Substitutions in a minibinder against Klebsiella 3-ketoacyl-ACP reductase

The starting design was an 87-residue minibinder modelled against a portion of Klebsiella 3-ketoacyl-ACP reductase, an enzyme of fatty acid synthesis. All structures and binding outcomes here were computed, and none was measured.

Target sequence: MNGLLNGKRIVVTGAARGLGYHFAEACAAQGATVVMCDILQGELAESAHRLRQKGYQVESHAIDLASQASIEQVFSAIGAQGSIDGLVNNAAMATGVGGKNMIDYDPDLWDRVMTVNVKST

Starting design: SPNYVEKEVFYKDLPYLKIKLEILKLKNGRWRAELELVNKQDPSYRTTVVFEELTKKELEELVAVLKEIAIELNEKVAKEIEEAENN

The predicted pose of the binder on its target:
Amino acid sequence: MNGLLNGKRIVVTGAARGLGYHFAEACAAQGATVVMCDILQGELAESAHRLRQKGYQVESHAIDLASQASIEQVFSAIGAQGSIDGLVNNAAMATGVGGKNMIDYDPDLWDRVMTVNVKST
Amino acid sequence: SPNYVEKEVFYKDLPYLKIKLEILKLKNGRWRAELELVNKQDPSYRTTVVFEELTKKELEELVAVLKEIAIELNEKVAKEIEEAENN
């Protein structure tokens, strides 16, 4: 069994639930290793476990995308374990308060991730 | 970014998702694919997918996969809306 993403390692932010989770699952079903990231540690662990039970290749990291230090720590650790071939920058509902959506999408996230990983290597 | 020599843009408007796919041929002969998904139920919210340093063969395979994933995600959003309306 081989998918079109076989051999790729893809980071998915906001991956604990919703669209991020479904995107991570779809990538894994295509043969990717998915690195699931979310601030919701408990839900992230459950979602990662669920995908591992399906036989998918899954890594997980809790991350706070509002914290520069968290971004640097987590992506440095991710890069130390292998390549980062793609990024799904999905900033799922991280507000919580009032149920309102917050725009926590950072269009520069990919460039920052690549800067951290070049520096780490 | 002026780091590309060719750019193609494709749009797809599904019932629940708007999709924009940008394909860039970089100056070094490699390719970059950028996919943007907008959930029509929350249009201020963005999902952006970036893959780069692709060969042309890798790009063609990735584009096919991204199209299939986008259709699948549109159906999952449709189901979530239907379930919310039935509760």

The binder's fourth strand lay alongside a target strand, with backbone hydrogen bonds from binder Thr48 to target Asn89 and from binder Val50 to target Leu87. Binder Leu35, Leu37, Val49, Ile69 and Leu73 gathered around Phe23, on a target helix. The binder's helix also reached the target's N-terminal loop at Leu4, Leu5 and Lys8. Substitutions always refer to the binder, and each variant was made from and compared with the current lead, initially this design.

Variant 1. For the Arg32Val variant, the interface was predicted to bind worse. Arg32, on the third strand, had only grazed target Trp110. With valine there, no reliable pose emerged, so the cause could not be traced to particular contacts. The starting design remained the lead.

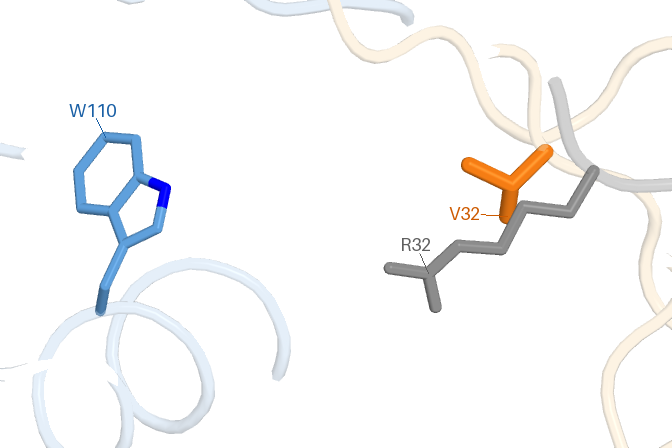
Arg32Val beside target Trp110, with the old side chain in gray, the new one in orange and target residues in blue. The close-ups each come from a single predicted structure, whose polar contacts are dashed; only those that persist from model to model count as bonds in the text.

Variant 2. With Val65Ala introduced, the predicted affinity rose. On the binder's helix, Val65 had rested against target Leu4, Leu5 and Gln30, and alanine kept only the leucines. Elsewhere, binder Glu68 gained a hydrogen bond to target Gln30, binder Arg46 a backbone hydrogen bond to target Ala91, and binder Thr47 a contact with target Phe23. The smaller, helix-friendly residue may have let the binder settle closer. This variant became the lead.

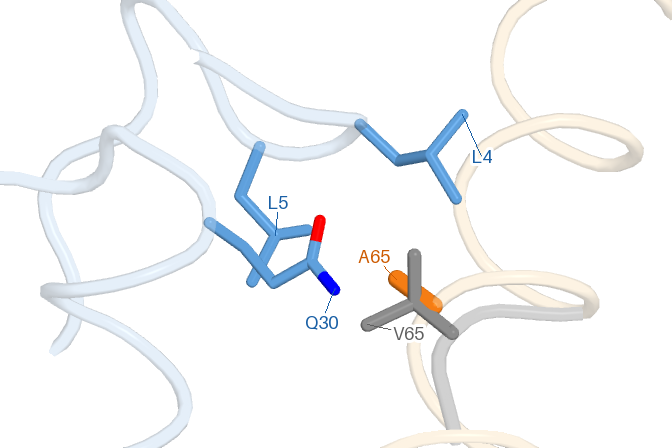
Val65Ala with target Leu4, Leu5 and Gln30.

Variant 3. Tyr45Ile and Thr47Gln together likely made a far looser binder than the current lead. Both sat on the fourth strand. Ile45 traded tyrosine's contact with target Ala91 for Leu19, while Gln47 touched more of the target but lost threonine's hydrogen bond to target Asn90. That lost bond, or crowding by the longer glutamine, may have outweighed the added contacts, though neither substitution was tested alone. The pair was discarded.

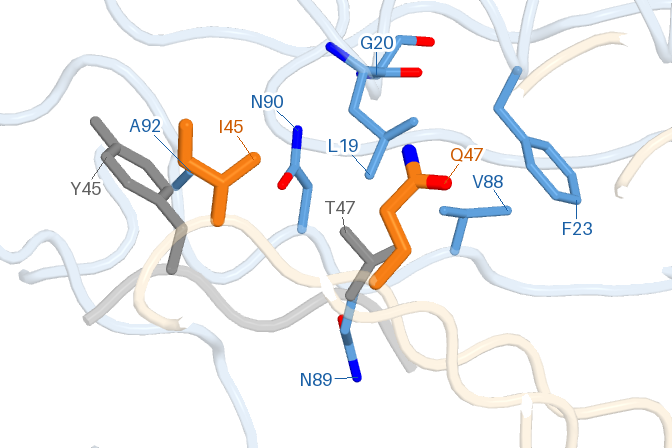
Tyr45Ile and Thr47Gln with target residues including Leu19, Phe23, Val88, Asn90 and Ala92.

Variant 4. When Thr48Asn was introduced, the computed verdict for binding was improvement. Like threonine, asparagine held the fourth strand's backbone hydrogen bond to target Asn89 and lay against target Tyr105. A small amide can suit a tyrosine neighbor, whose hydroxyl offers a polar partner, but the unchanged contacts did not explain the gain. Asn48 was carried forward.

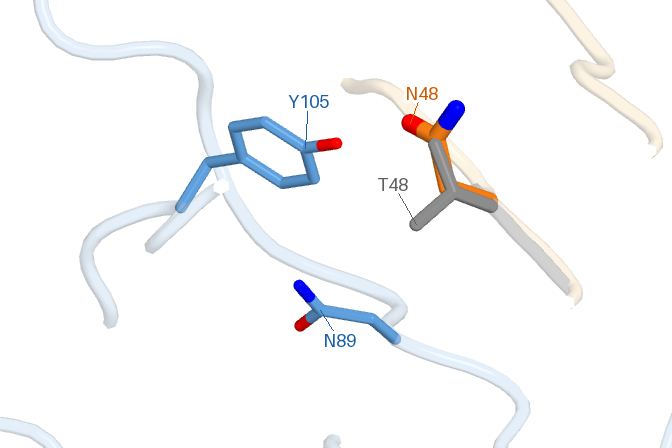
Thr48Asn with target Asn89 and Tyr105.

Variant 5. When we introduced Glu53Ser, the prediction was for essentially steady binding. Neither side chain at this fourth-strand position made lasting contact with the target. Binder Ser44 and Arg46 lost their contacts with target Met93, at no evident cost. The lead kept Glu53.

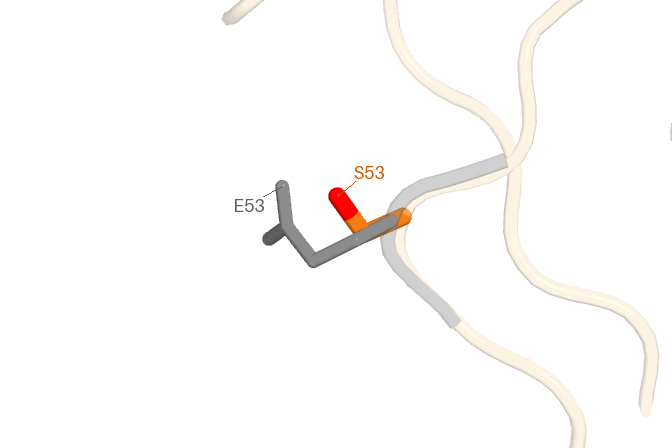
Glu53Ser, with no target residue near enough to be drawn.

Variant 6. The Leu66Ile variant was predicted to bind far worse. Leu66, on the helix, had brushed target Phe23, whereas isoleucine made no persistent contact. The binder shifted on the target, Thr47 left target Phe23, and the contacts with target Met93 disappeared. Isoleucine branches closer to the backbone than leucine, which may have disturbed the packing between the binder's helix and sheet. Leu66 was retained.

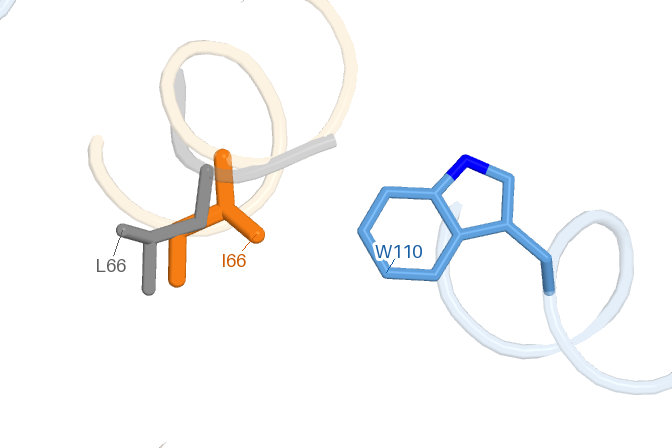
Leu66Ile with target Trp110, the old binder superimposed on the new pose.

Variant 7. With Glu52Pro introduced, the modelled affinity fell sharply. Glu52, on the fourth strand, had both lain against target Trp110 and hydrogen-bonded to it. Proline touched target Trp110 and Asp85 but made no such bond, and binder contacts with target Met93 and from Thr47 to target Phe23 were lost. Proline also lacks a backbone NH and restricts the chain, so it may have distorted the strand. It was not kept.

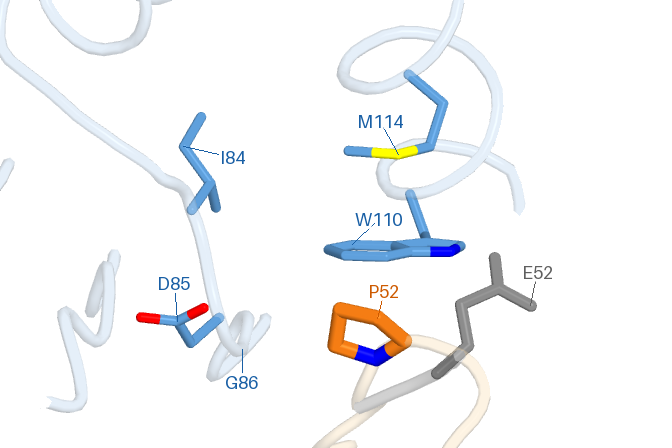
Glu52Pro with target residues including Asp85, Gly86 and Trp110.

Variant 8. Lys76Gln likely made the binder looser than the current lead. At this helix position, both side chains rested against target His22, and the only contact lost was between binder Tyr45 and target Ala91. The substitution removed a positive charge, but the local contacts offered no clear explanation. Lys76 stayed.

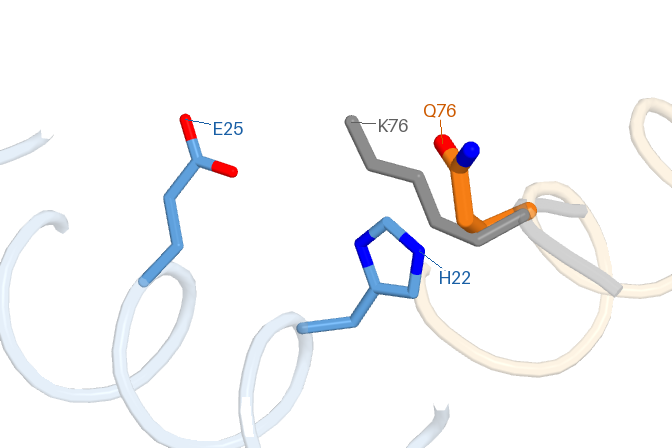
Lys76Gln with target His22 and Glu25.

Variant 9. When Arg46Leu and Asn48Ile were introduced, the computed verdict was severe impairment. Both fourth-strand positions kept their backbone hydrogen bonds, but Leu46 lost arginine's contact with target Met93 and Ile48 lost asparagine's contact with target Tyr105. The pose moved, and binder Val50 came away from target Trp110. Backbone pairing alone apparently could not hold the original arrangement, although the blame could not be divided between the substitutions. Neither was adopted.

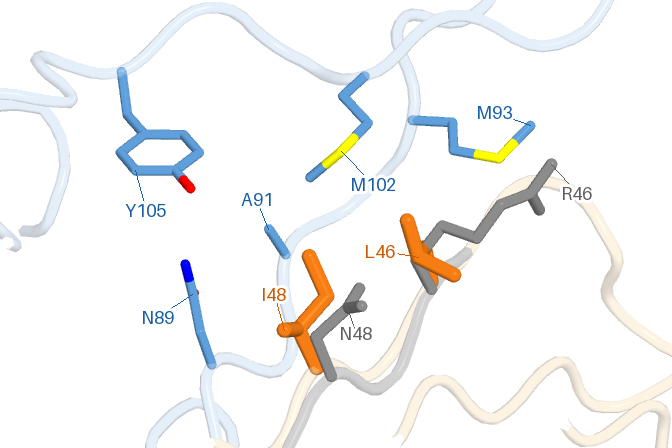
Arg46Leu and Asn48Ile with target Asn89, Ala91, Met93, Met102 and Tyr105.

Variant 10. When we introduced Tyr45Arg and Leu62Val, we saw far tighter predicted binding. On the fourth strand, Arg45 gave up tyrosine's packing against target Ala91 and Ala92, and the neighboring contacts with target Met93 went too. On the helix, Val62 lightly touched target Lys8 as well as Leu5. Binder Phe51 moved from target Asp85 to Leu5, and binder Ala64 reached target Leu4. Closer hydrophobic packing on the N-terminal loop was a plausible cause, but neither substitution could be credited alone. Both entered the lead.

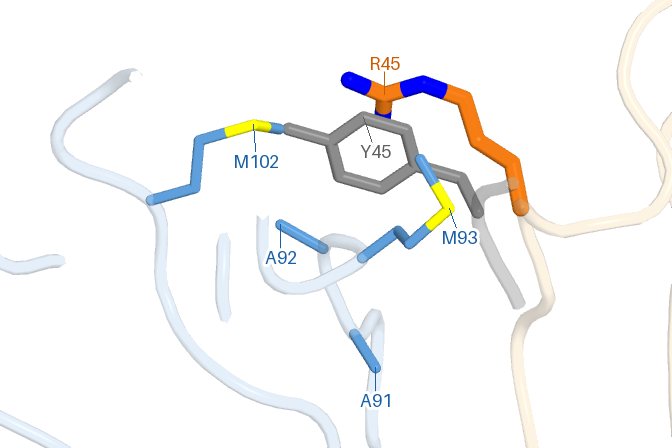
Tyr45Arg with target Ala91, Ala92, Met93 and Met102.

Variant 11. For the Glu72Ser variant, predicted binding was about the same. Glu72, on the helix, had only skimmed target Ala26, and serine made no lasting contact. This marginal contact seemed to contribute little. The lead was unchanged.

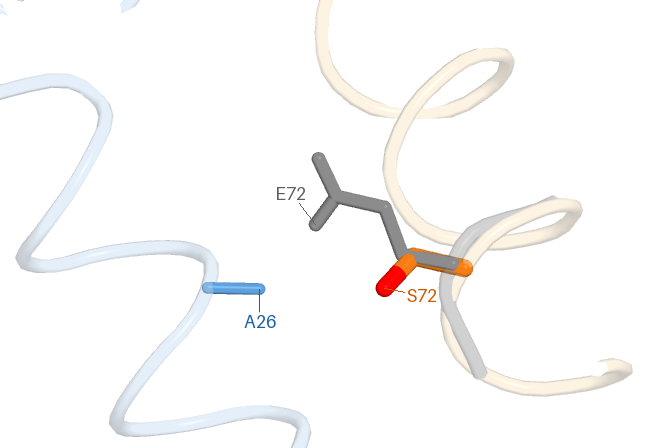
Glu72Ser beside target Ala26.

Variant 12. With Val62Tyr introduced, the computed affinity dropped steeply. Tyrosine pressed against target Leu5 and Lys8, which valine had only brushed. However, binder Phe51 lost target Leu5 and binder Ala64 lost target Leu4. The large ring probably acted as a wedge, making its own contacts at its neighbors' expense. Val62 was retained.

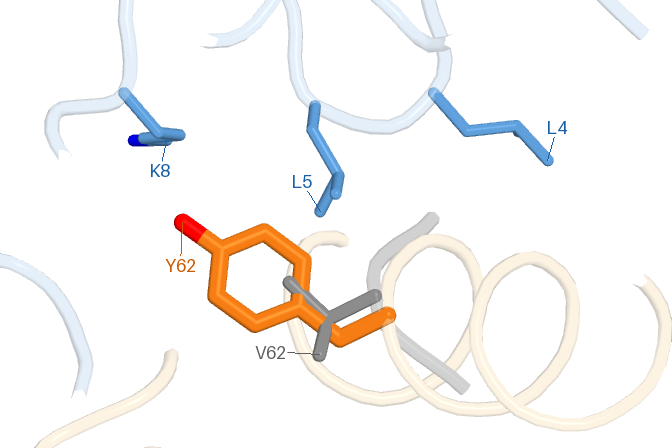
Val62Tyr with target Leu4, Leu5 and Lys8.

Variant 13. Val50Ile likely made the binder neither tighter nor looser. Isoleucine preserved the fourth strand's backbone hydrogen bond to target Leu87 and its packing on target Trp110, while binder Leu35 picked up target Phe23. The site evidently had room for an extra methylene group but did not reward it. The lead kept valine.

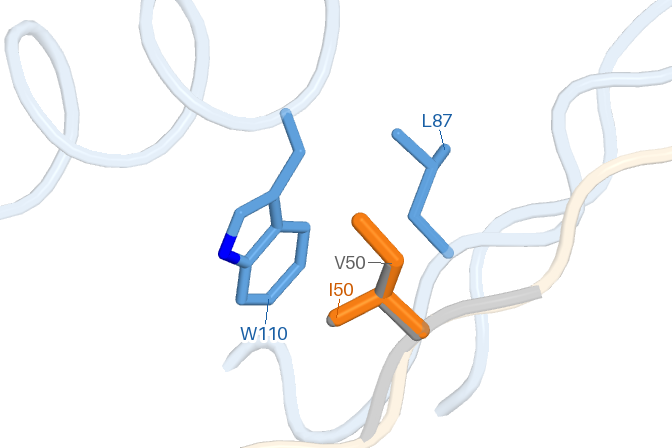
Val50Ile with target Leu87 and Trp110.

Variant 14. When Glu58Ala and Glu61Gln were introduced, the predicted verdict was little change. On the helix, Ala58 lost glutamate's salt bridge to target Lys8, and Gln61 still lay against target Leu4. Binder Leu35 gained contact with target Phe23. The salt bridge appeared dispensable, as those open to water often are, unless the other changes compensated for it. The pair was not carried forward.

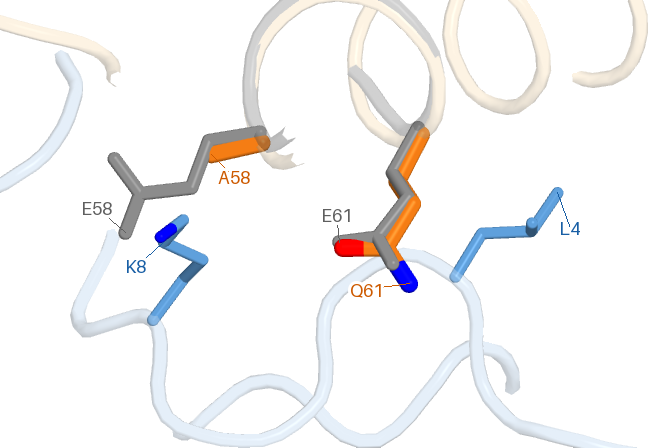
Glu58Ala and Glu61Gln with target Leu4 and Lys8.

Variant 15. When we introduced Glu58Leu, the model gave much looser binding. Leucine lost the salt bridge and scarcely reached target Lys8, and binder Ala64 parted from target Leu4. Since the Ala58 variant had lost the same bridge without penalty, that loss was unlikely to be the whole cause. A bulky nonpolar group may have fitted poorly beside the charged lysine. Glu58 stayed.

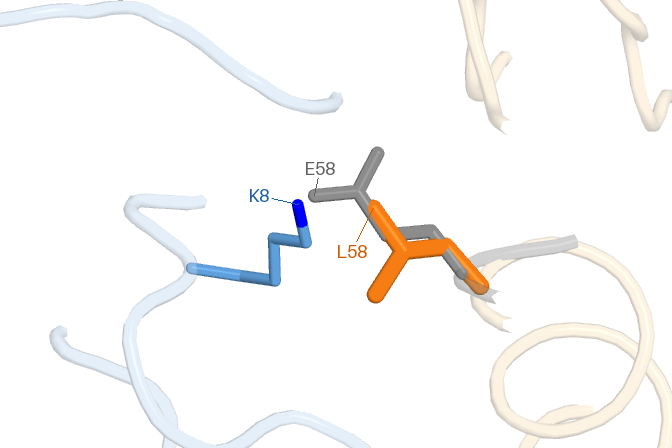
Glu58Leu beside target Lys8.

Variant 16. The variant with Leu54Val and Ile69Ala was predicted to bind far worse. Val54, on the fourth strand, lost leucine's faint contact with target Lys8. On the helix, Ile69 had spanned target Phe23, Ala26 and Cys27, but alanine reached only Phe23, which binder Thr47 also ceased to touch. A gap in this hydrophobic patch seemed the likelier cause, although the substitutions were not separated. Both were discarded.

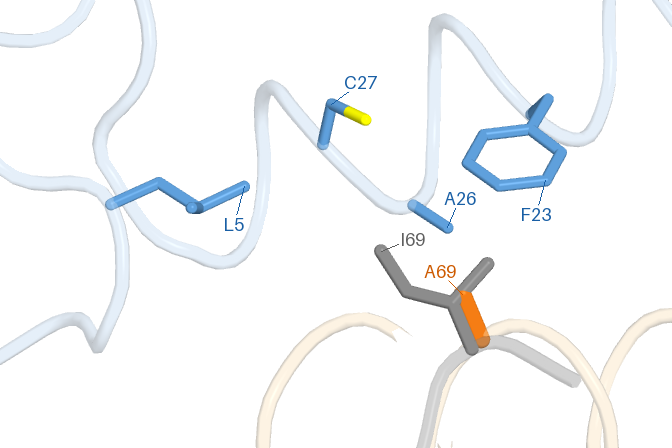
Ile69Ala with target Leu5, Phe23, Ala26 and Cys27.

Variant 17. With Val50Asn and Val62Thr introduced, the predicted affinity held roughly steady. Asn50 kept the backbone hydrogen bond to target Leu87 and the contact with target Trp110. Thr62 lightly touched target Leu4 and Leu5, while binder Phe51 moved from target Leu5 back to Asp85. Threonine is close to valine in shape, which suggested that size mattered more than polarity at position 62. The lead was unchanged.

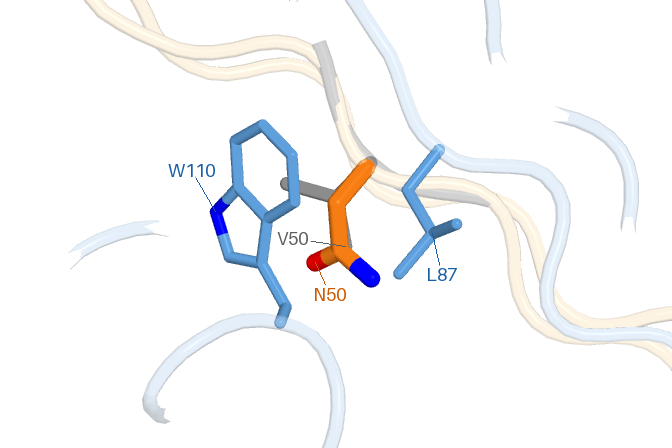
Val50Asn with target Leu87 and Trp110.

Variant 18. Lys76Gln, now in a lead carrying Arg45 and Val62, likely left the binder neither tighter nor looser. Glutamine rested against target His22, as lysine had, and also hydrogen-bonded to it. That bond may have offset the cost seen in variant 8, suggesting that the effect depended on the surrounding design. Lys76 was retained.

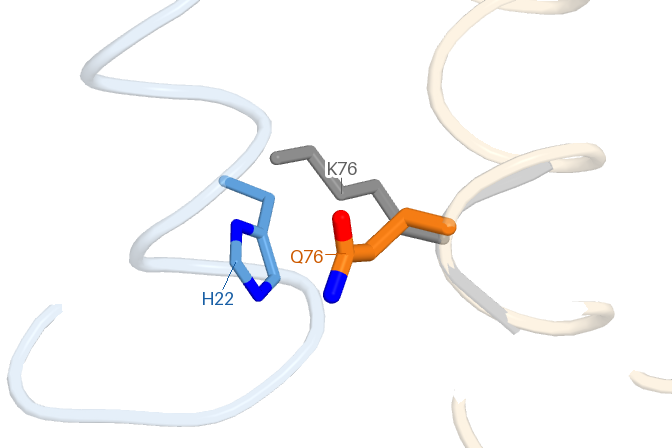
Lys76Gln beside target His22.

The best design overall was variant 10, which carried Tyr45Arg, Thr48Asn, Leu62Val and Val65Ala. It was predicted to bind far better than the starting design, and its interface was modelled with confidence.

Final design: SPNYVEKEVFYKDLPYLKIKLEILKLKNGRWRAELELVNKQDPSRRTNVVFEELTKKELEEVVAALKEIAIELNEKVAKEIEEAENN

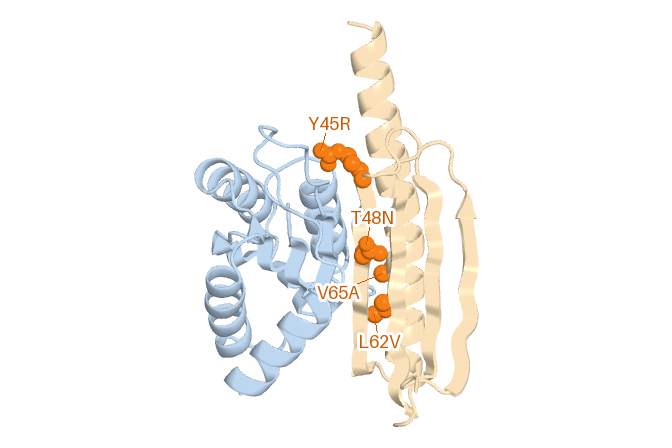
The whole final complex, with the target in pale blue, the binder in pale orange and the side chains that differ from the start as orange spheres.

Against this target, the predictions favored a strand paired through binder positions 46, 48 and 50 with target Ala91, Asn89 and Leu87. Along it, they favored polar side chains with specific partners: Thr47 for target Asn90, Asn48 for target Tyr105, which it hydrogen-bonded in the final model, and Glu52 for target Trp110. Position 50 tolerated valine, isoleucine or, in a paired change, asparagine.

The favored design also surrounded target Phe23 and its helix with hydrophobic Leu37, Val49, Leu66, Ile69 and Leu73. Against the target's N-terminal loop, the predictions preferred compact residues, alanine at 65 and valine or threonine at 62, with binder Phe51 and Ala64 packing nearby in the final model. Positions 53 and 72 accepted serine with little effect.

The predictions argued against tyrosine at 62, leucine at 58, isoleucine at 66, proline at 52 and valine at 32. They also disfavored making positions 46 and 48 nonpolar together, shrinking 54 and 69 together, and combining Ile45 with Gln47. Throughout, they favored side chains that fitted the available space over those that simply touched more of the target.